Fitting a nanobody to a Paenibacillus carrier domain

A glutamate stands out on one helix of the target, a carrier domain-containing protein from Paenibacillus, placing a negative charge beside a stretch of leucine, isoleucine and methionine side chains. All structures described here are models, and the effects on binding are estimates that no experiment has tested.

Target sequence: MNKFELVQSIISKIMNVPVEKVTLESVKSDFEHWDSLNQLNLVMELEAIFNVSIPIDEIANIDSVESILHILNSIHN

Starting nanobody: AVQLQASGGGFVQPGGSLRLSCAASGFTFSSYGMGWFRQAPGKEREFVSYINDDGTRTYYEDSVKGRFTISRDNSKNTVYLQMNSLRAEDTATYYCAAVGRNPYEIGLTFYWGQGTQVTVSS

In silico complex, binder last:
């Protein structure tokens, strides 16, 4: 699975929405359940699945699918 | 058996401070993130704060950010919540939890402790 497909499945599960509702254009405000607890859940799952540590200053920048992919691409390189 | 006991609650006036403690046993404390949660009567339990296993990462609900500080002492198997500038809306039973990732599915797993009452009233 590519990075987008993994991120898509993580958000789908955590936010309790069908996977097809998570697109490259999806933002935090598109999801009723994207609250502070699920932000934590999302960060922990991203770090585990991608085997990375997301810098604390980047966590606040996680507000969309695009922002997540940008962060993941920058850490892996 | 996993045991988590929150303590340090009490009665305090608005603007006051309290420090909560949560003593842990029955598991490898240094391997788990820890969280504080609260529940007011008639309301759902809500997230307050989280600290990861080595204490290098912390998270706060927006309403407590800047007023509350989570910390941990892995040598004492204890997590703390320093609560400053307390308000009436902070009145609740406060619970600590060990927080882990479910290895079989996406989502957090919680091991809940007994709560301690915080009452902010003039």
């Amino acid at each position: 699975m590519n990075k987008f497909e993994l991120v898509q499945s993580i958000i789908s599960k955590i936010m309790n929405v069908p996977v097809e509702k998570v697109t490259l254009e999806s933002v935090k405000s598109d999801f009723e359940h994207w609250d502070s607890l699920n932000q934590l859940n999302l960060v922990m799952e991203l770090e585990a699945i991608f085997n990375v540590s997301i810098p604390i200053d980047e966590i606040a920048n996680i507000d969309s699918v695009e922002s997540i992919l940008h962060i993941l691409n920058s850490i892996h390189n | 058996a996993v045991q988590l006991q929150a303590s340090g609650g009490g009665f305090v006036q608005p603007g006051g401070s309290l420090r909560l403690s949560c003593a842990a046993s029955g598991f490898t404390f240094s391997s788990y993130g820890m969280g504080w949660f609260r529940q007011a009567p008639g309301k759902e339990r809500e997230f307050v704060s989280y600290i990861n296993d080595d204490g290098t990462r912390t998270y706060y609900e927006d309403s407590v950010k800047g007023r509350f500080t989570i910390s941990r002492d892995n040598s004492k198997n204890t997590v703390y919540l320093q609560m400053n500038s307390l308000r009436a809306e902070d009145t609740a039973t406060y619970y600590c939890a060990a927080v882990g990732r479910n290895p079989y599915e996406i989502g957090l797993t919680f091991y809940w402790g007994q709560g301690t009452q915080v009452t902010v009233s003039s």

Residues are numbered sequentially along each chain, not by an antibody scheme. The glutamate is target E45, which meets the binder's CDR3 loop, while CDR2 lies near target L40, E47 and I56. Each mutant is made from the incumbent, the best design so far, which is initially the starting nanobody. Mutations are always in the binder.

Q: What do R57F, Y59W and R101N do together? In CDR2, R57 forms a salt bridge with target E47, hydrogen-bonds to the I54 backbone and touches I56, while Y59 rests on target L40 and I59. In CDR3, R101 pairs with target E45 and touches A48.

A: The mutant is predicted to bind worse. It has no reliable placement on the target. Removing both salt-bridging arginines is a plausible cause, but the mutations cannot be judged separately.

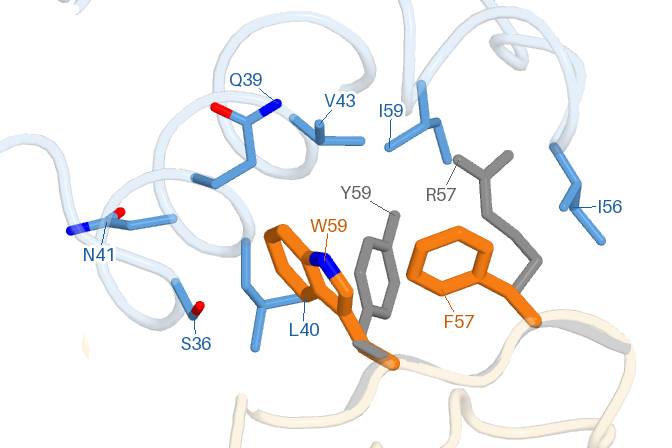
R57F and Y59W overlaid on the incumbent's pose near target L40, I56 and I59, with old side chains gray, new ones orange and target residues blue. In every panel, a dashed line is a polar contact in that particular model; some don't hold up in repeat predictions, and the text doesn't count them.

Q: What about R57Q alone, at the residue touching target E47, I54 and I56?

A: Predicted binding is about the same, and the incumbent stays. Glutamine keeps the hydrogen bond to the I54 backbone and gives up the other contacts, suggesting that the salt bridge is dispensable.

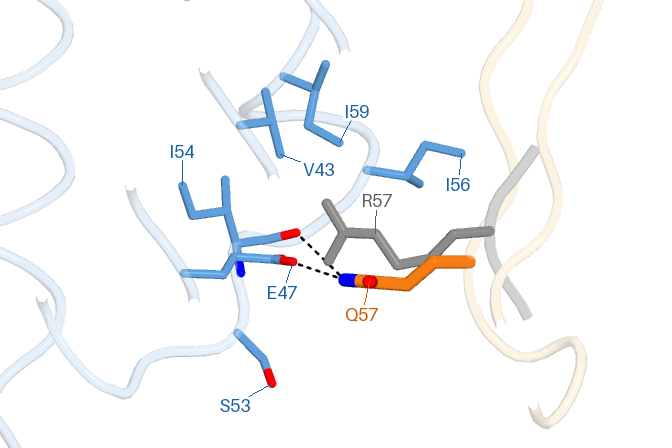
R57Q beside target E47, I54 and I56.

Q: How do D53E, P103V and E105G fare? Binder D53 in CDR2 and P103 in CDR3 make no consistent contact, while E105 in CDR3 grazes target K13 and E45.

A: The modelled interface holds level, and the mutations are not kept. None of the new residues engages the target steadily, which probably explains the tolerance, although binder R57 loses touch with target I56, and binder R101 with target A48.

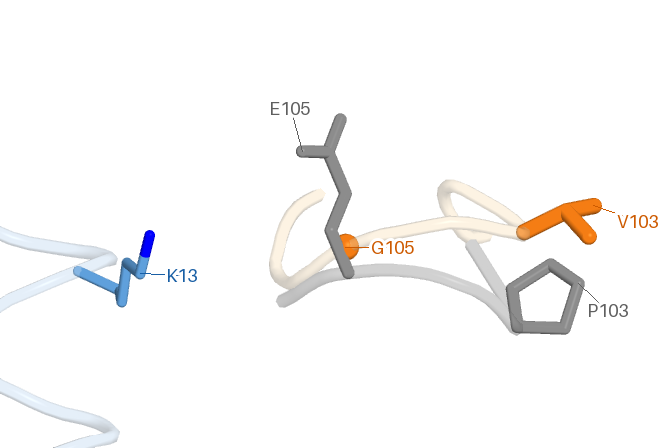
E105G and P103V with target K13.

Q: What follows from R101V, which replaces the CDR3 arginine lying against target E45 and A48?

A: The modelled interface deteriorates. No dependable pose emerges, perhaps because short, neutral valine cannot pair with the glutamate.

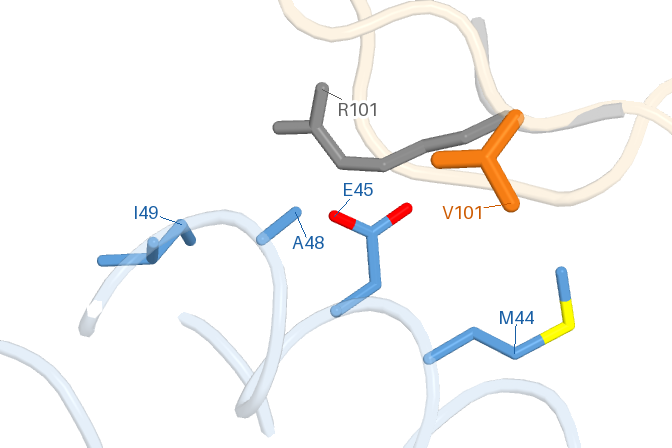
R101V near target M44, E45 and A48.

Q: What if Y59L, I106R and G107S are combined? Binder Y59 covers target L40 and I59. In CDR3, I106 nestles among target I10, K13, I14 and E45, and the G107 backbone hydrogen-bonds to target E45.

A: This combination is predicted to bind worse. Its contacts are uncertain. Placing arginine among hydrophobic groups and beside a lysine could be costly, though either other mutation may contribute.

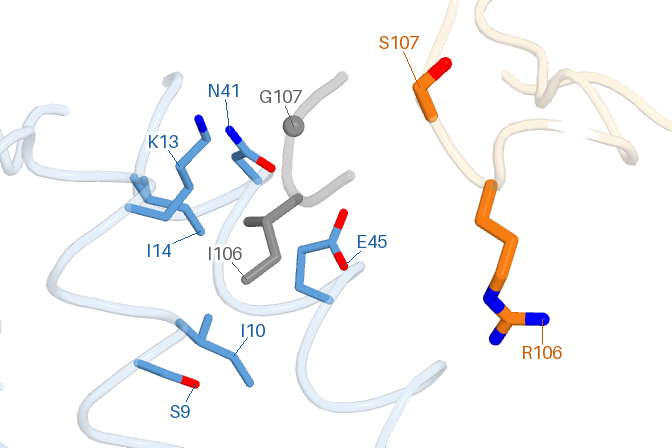
I106R and G107S overlaid on the incumbent's pose, with target I10, K13, I14 and E45.

Q: What does F110V do to the CDR3 position that leans on target L37?

A: Predicted binding is worse. The model settles on no clear arrangement, and valine may be too small to stand in for the aromatic ring.

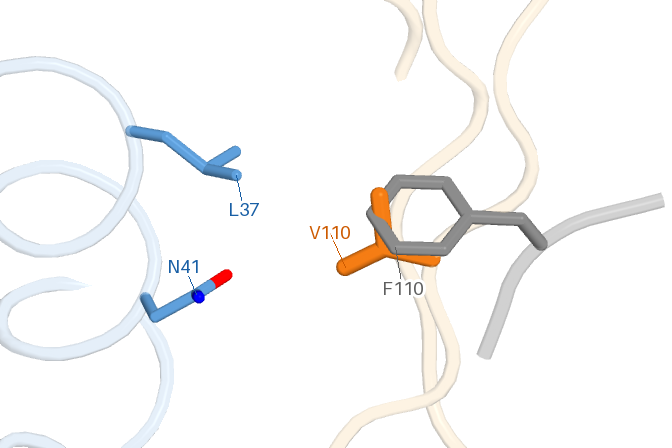
F110V beside target L37 and N41.

Q: And E105D, which shortens the CDR3 side chain brushing target K13 and E45?

A: The mutant is predicted to bind about as well as the incumbent, which remains in place. Aspartate forms a salt bridge with K13. Charge pairs at the rim of an interface compete with water, which may be why this one adds so little.

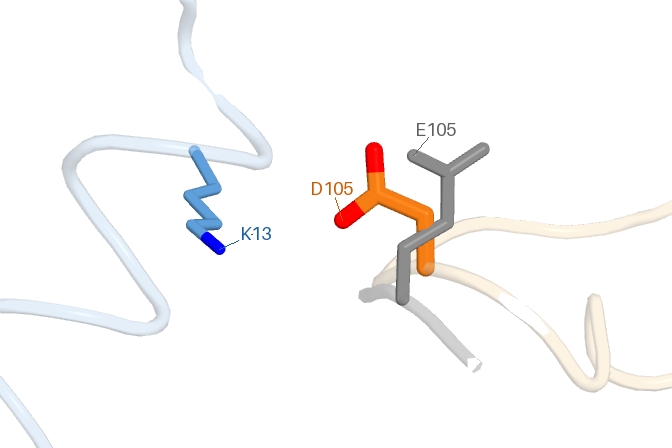
E105D with target K13.

Q: What happens with I106K, where the CDR3 isoleucine contacts target I10, K13, I14 and E45?

A: The modelled interface deteriorates, leaving no trustworthy pose. This patch appears to prefer a nonpolar side chain. Despite the nearby E45, a lysine would bring its charge up against the isoleucines and K13.

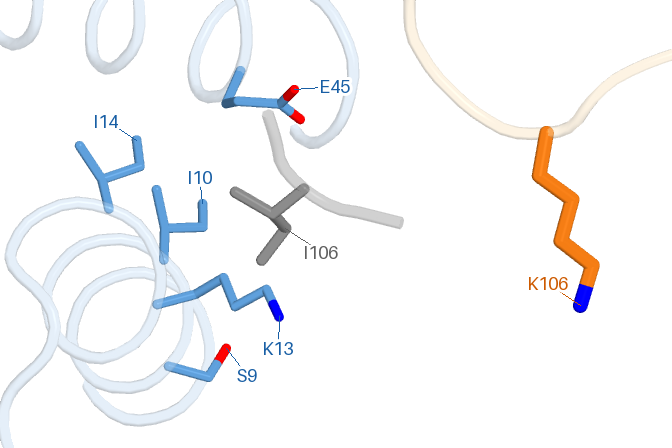
I106K overlaid on the incumbent's pose, among target I10, K13, I14 and E45.

Q: How does a mutant with R57F, E105G and I106G compare? Binder R57 reaches target E47, I54 and I56, binder E105 skims K13 and E45, and binder I106 covers the patch around I10 and I14.

A: It is predicted to bind worse, and its position on the target is unresolved. Phenylalanine has no side-chain group to replace the hydrogen bond to I54, and glycine at 106 offers nothing to pack, so either loss could matter.

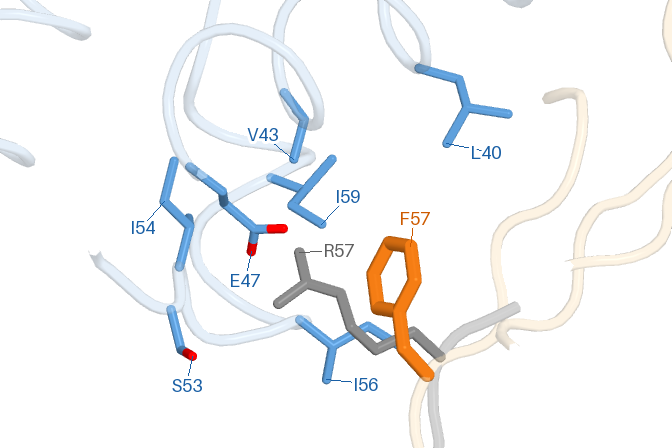
R57F near target E47, I54, I56 and I59.

Q: What is the effect of R101Y, which puts an aromatic ring where arginine meets target E45 and A48?

A: Binding is predicted to worsen. The new contacts cannot be assigned reliably. With both small valine and large tyrosine falling short, arginine's charge and flexible reach seem more important than bulk.

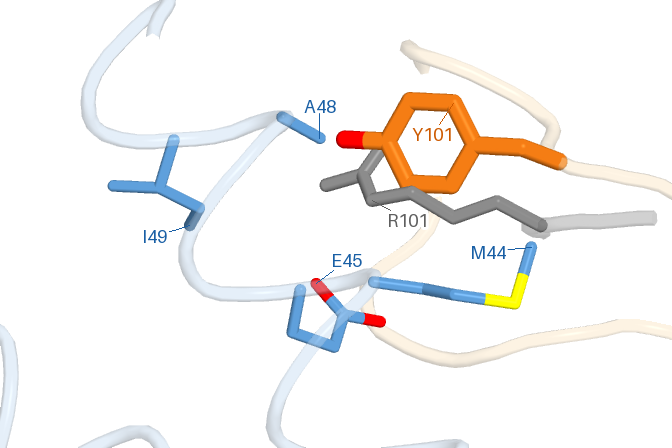
R101Y near target M44, E45 and A48.

Q: What comes of G107Y, at the CDR3 glycine whose backbone bonds to target E45?

A: The modelled interface deteriorates, and no convincing complex is found. The loop runs close to the helix here, so a large ring may crowd the target or disturb a backbone shape that glycine allows.

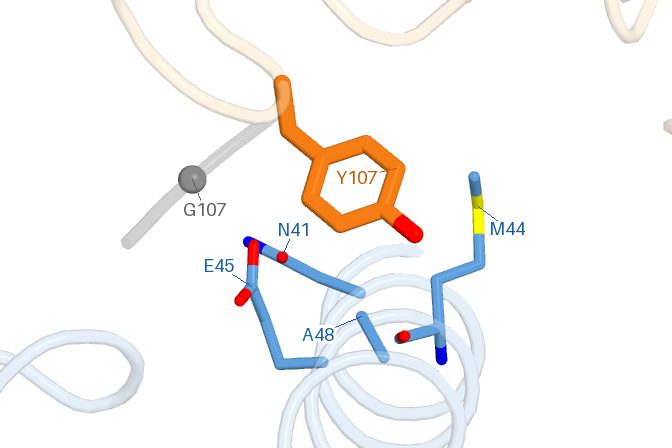
G107Y overlaid on the incumbent's pose, with target N41, M44, E45 and A48.

Q: How does R57H fare at the CDR2 contact with target E47, I54 and I56?

A: The histidine mutant is predicted to bind worse. It lacks a well-defined pose. Since neutral glutamine is tolerated, lost charge is an unlikely explanation on its own, and the shorter, stiffer histidine may instead miss the I54 backbone.

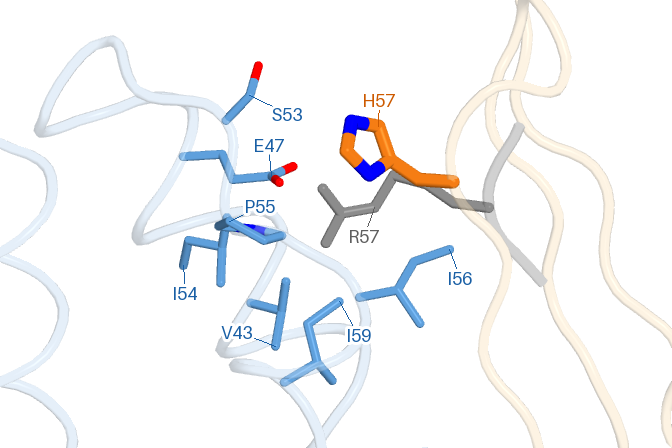
R57H beside target E47, I54 and I56.

Q: What about L108A, which trims the CDR3 leucine resting on target N41 and M44?

A: In the model, the interface deteriorates. The binder's placement becomes doubtful, plausibly because a lone methyl group covers too little of the helix.

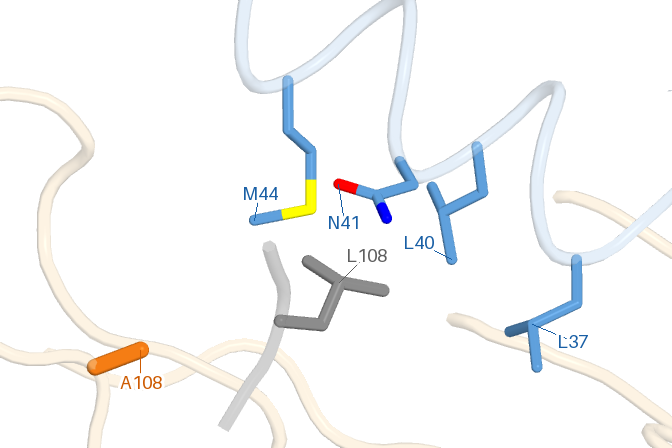
L108A overlaid on the incumbent's pose, with target L37, L40, N41 and M44.

Q: What do Y59L, E105N and I106H do as a set? Binder Y59 contacts target L40 and I59, binder E105 lightly meets K13 and E45, and binder I106 sits against I10, K13, I14 and E45.

A: Together they are predicted to bind worse, with no secure pose to inspect. A polar ring at 106 may suit the hydrophobic patch poorly, but its effect is not isolated.

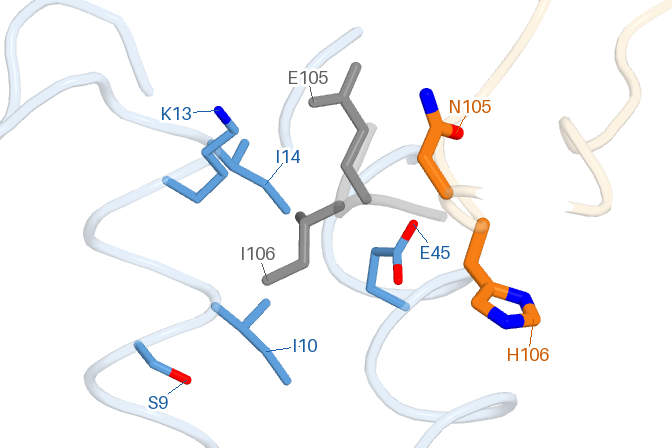
I106H and E105N overlaid on the incumbent's pose, near target I10, K13, I14 and E45.

Q: What happens when F110Y adds a hydroxyl to the CDR3 ring lying on target L37?

A: The modelled interface improves, and this mutant becomes the incumbent. Tyrosine only grazes L37, but contacts appear elsewhere: binder R57 reaches target I59, binder Y59 meets target Q39, and the backbone of framework Y60 hydrogen-bonds to target S36. The local contact does not explain the gain, which may come from a small shift in how the whole binder sits.

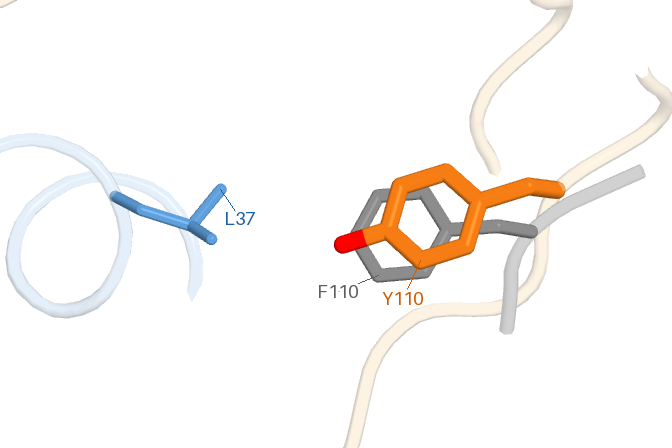
F110Y beside target L37.

Q: How do T58W, Y59I and G100V compare with this incumbent? In CDR2, T58 has no lasting contact and Y59 lies on target Q39, L40 and I59. In CDR3, G100 just brushes target M44.

A: The mutant is predicted to bind far better, and all three mutations are carried forward with F110Y. Binder W58 now lies against target I56, the new isoleucine keeps the tyrosine's partners, and V100 still only skims M44. Binder F47, in the framework, and L108 both gain contact with target L40. Broader hydrophobic packing is a likely reason, though no single mutation can take the credit.

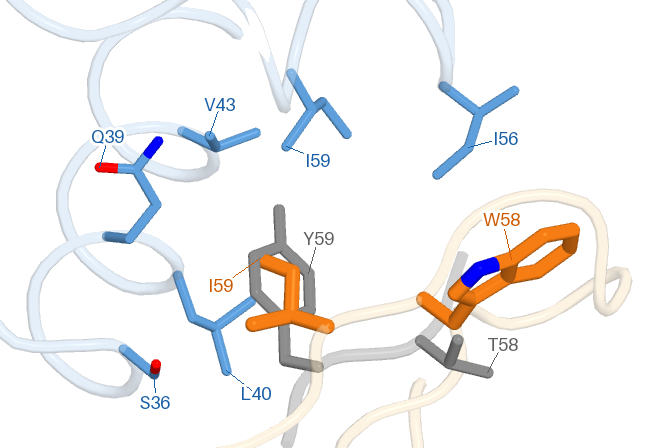
Y59I and T58W with target Q39, L40, I56 and I59.

Q: What does Y50G do, given that this CDR2 tyrosine presses on target L40?

A: The modelled interface deteriorates sharply, and the incumbent stands. No credible pose remains. Removing the ring probably leaves a gap over L40, and glycine may also loosen the binder's backbone.

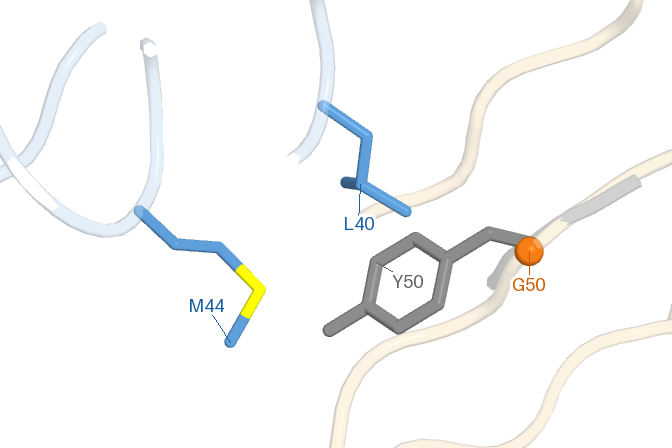
Y50G near target L40 and M44.

Q: What does R57Q do in the present incumbent, where arginine pairs with target E47, bonds to the I54 backbone and touches I56 and I59?

A: Here it is predicted to bind better, and the mutation joins the incumbent. Glutamine hydrogen-bonds to both E47 and the I54 backbone while staying against target I59. The same mutation makes little difference in the starting design, so the altered neighbors may position the amide more favorably.

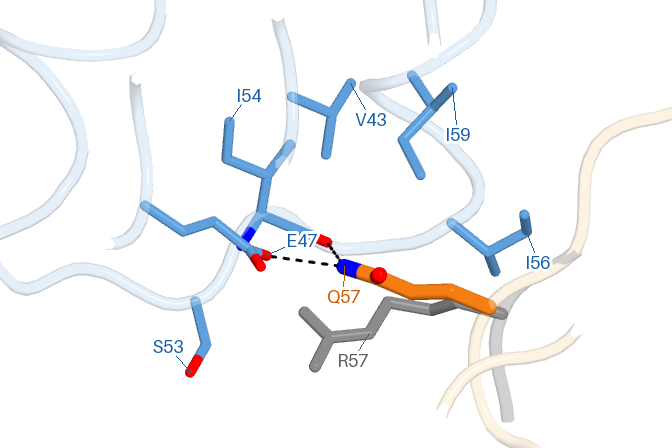
R57Q with target E47, I54, I56 and I59.

Q: And L108V, at the CDR3 leucine that now spans target L40, N41 and M44?

A: This mutant is predicted to bind far worse and is set aside. Its binding geometry is unclear. Valine and alanine are both nonpolar and both shorter than leucine, which suggests that the position needs leucine's reach.

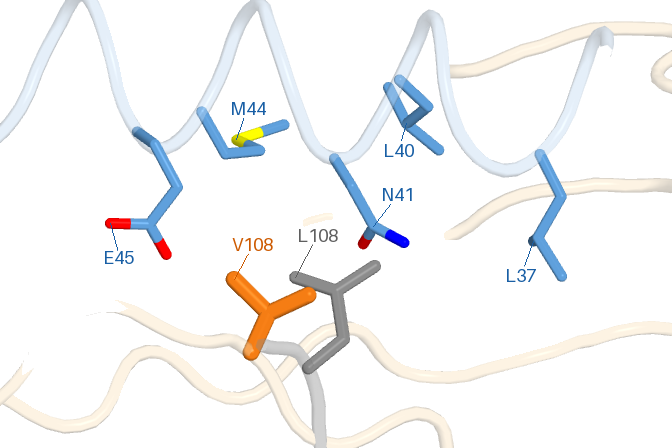
L108V beside target L40, N41 and M44.

The best design overall carries R57Q, T58W, Y59I, G100V and F110Y. It has a confidently modelled interface and is predicted to bind far better than the starting nanobody.

Its sequence: AVQLQASGGGFVQPGGSLRLSCAASGFTFSSYGMGWFRQAPGKEREFVSYINDDGTQWIYEDSVKGRFTISRDNSKNTVYLQMNSLRAEDTATYYCAAVVRNPYEIGLTYYWGQGTQVTVSS

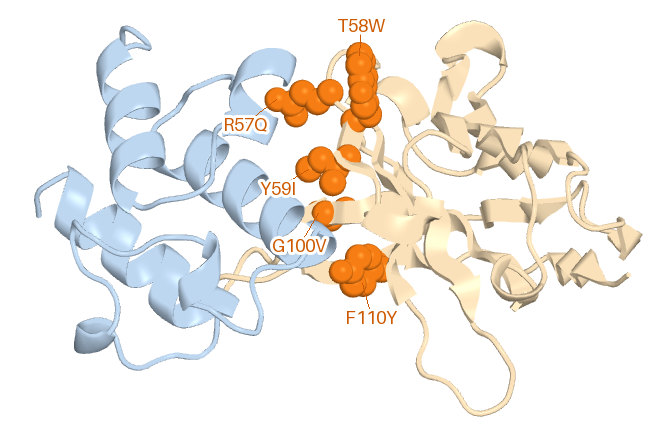
The whole final complex, with the target pale blue, the binder pale orange and the side chains that differ from the start as orange spheres.

The predictions favor a binder that surrounds target L40 with hydrophobic side chains, here F47, Y50, I59 and L108, with a ring retained at 50 and a full-length leucine at 108. They also favor tryptophan at binder 58 against target I56, although it is assessed only alongside isoleucine at 59 and valine at 100. Binder position 57 suits a flexible hydrogen-bond donor that reaches the target I54 backbone, with glutamine preferred in the remodelled loop. Position 110 suits an aromatic ring, preferably tyrosine.

Around target E45, the models favor arginine at binder 101 for the salt bridge, glycine at 107 for a close backbone approach, and isoleucine at 106 against target I10 and I14. They argue against a positive charge at 106, bulk at 107, histidine at 57, neutral replacements at 101 and smaller side chains at 50, 108 or 110. Changes at the peripheral binder positions 53, 103 and 105 bring little predicted benefit, even when they add a salt bridge.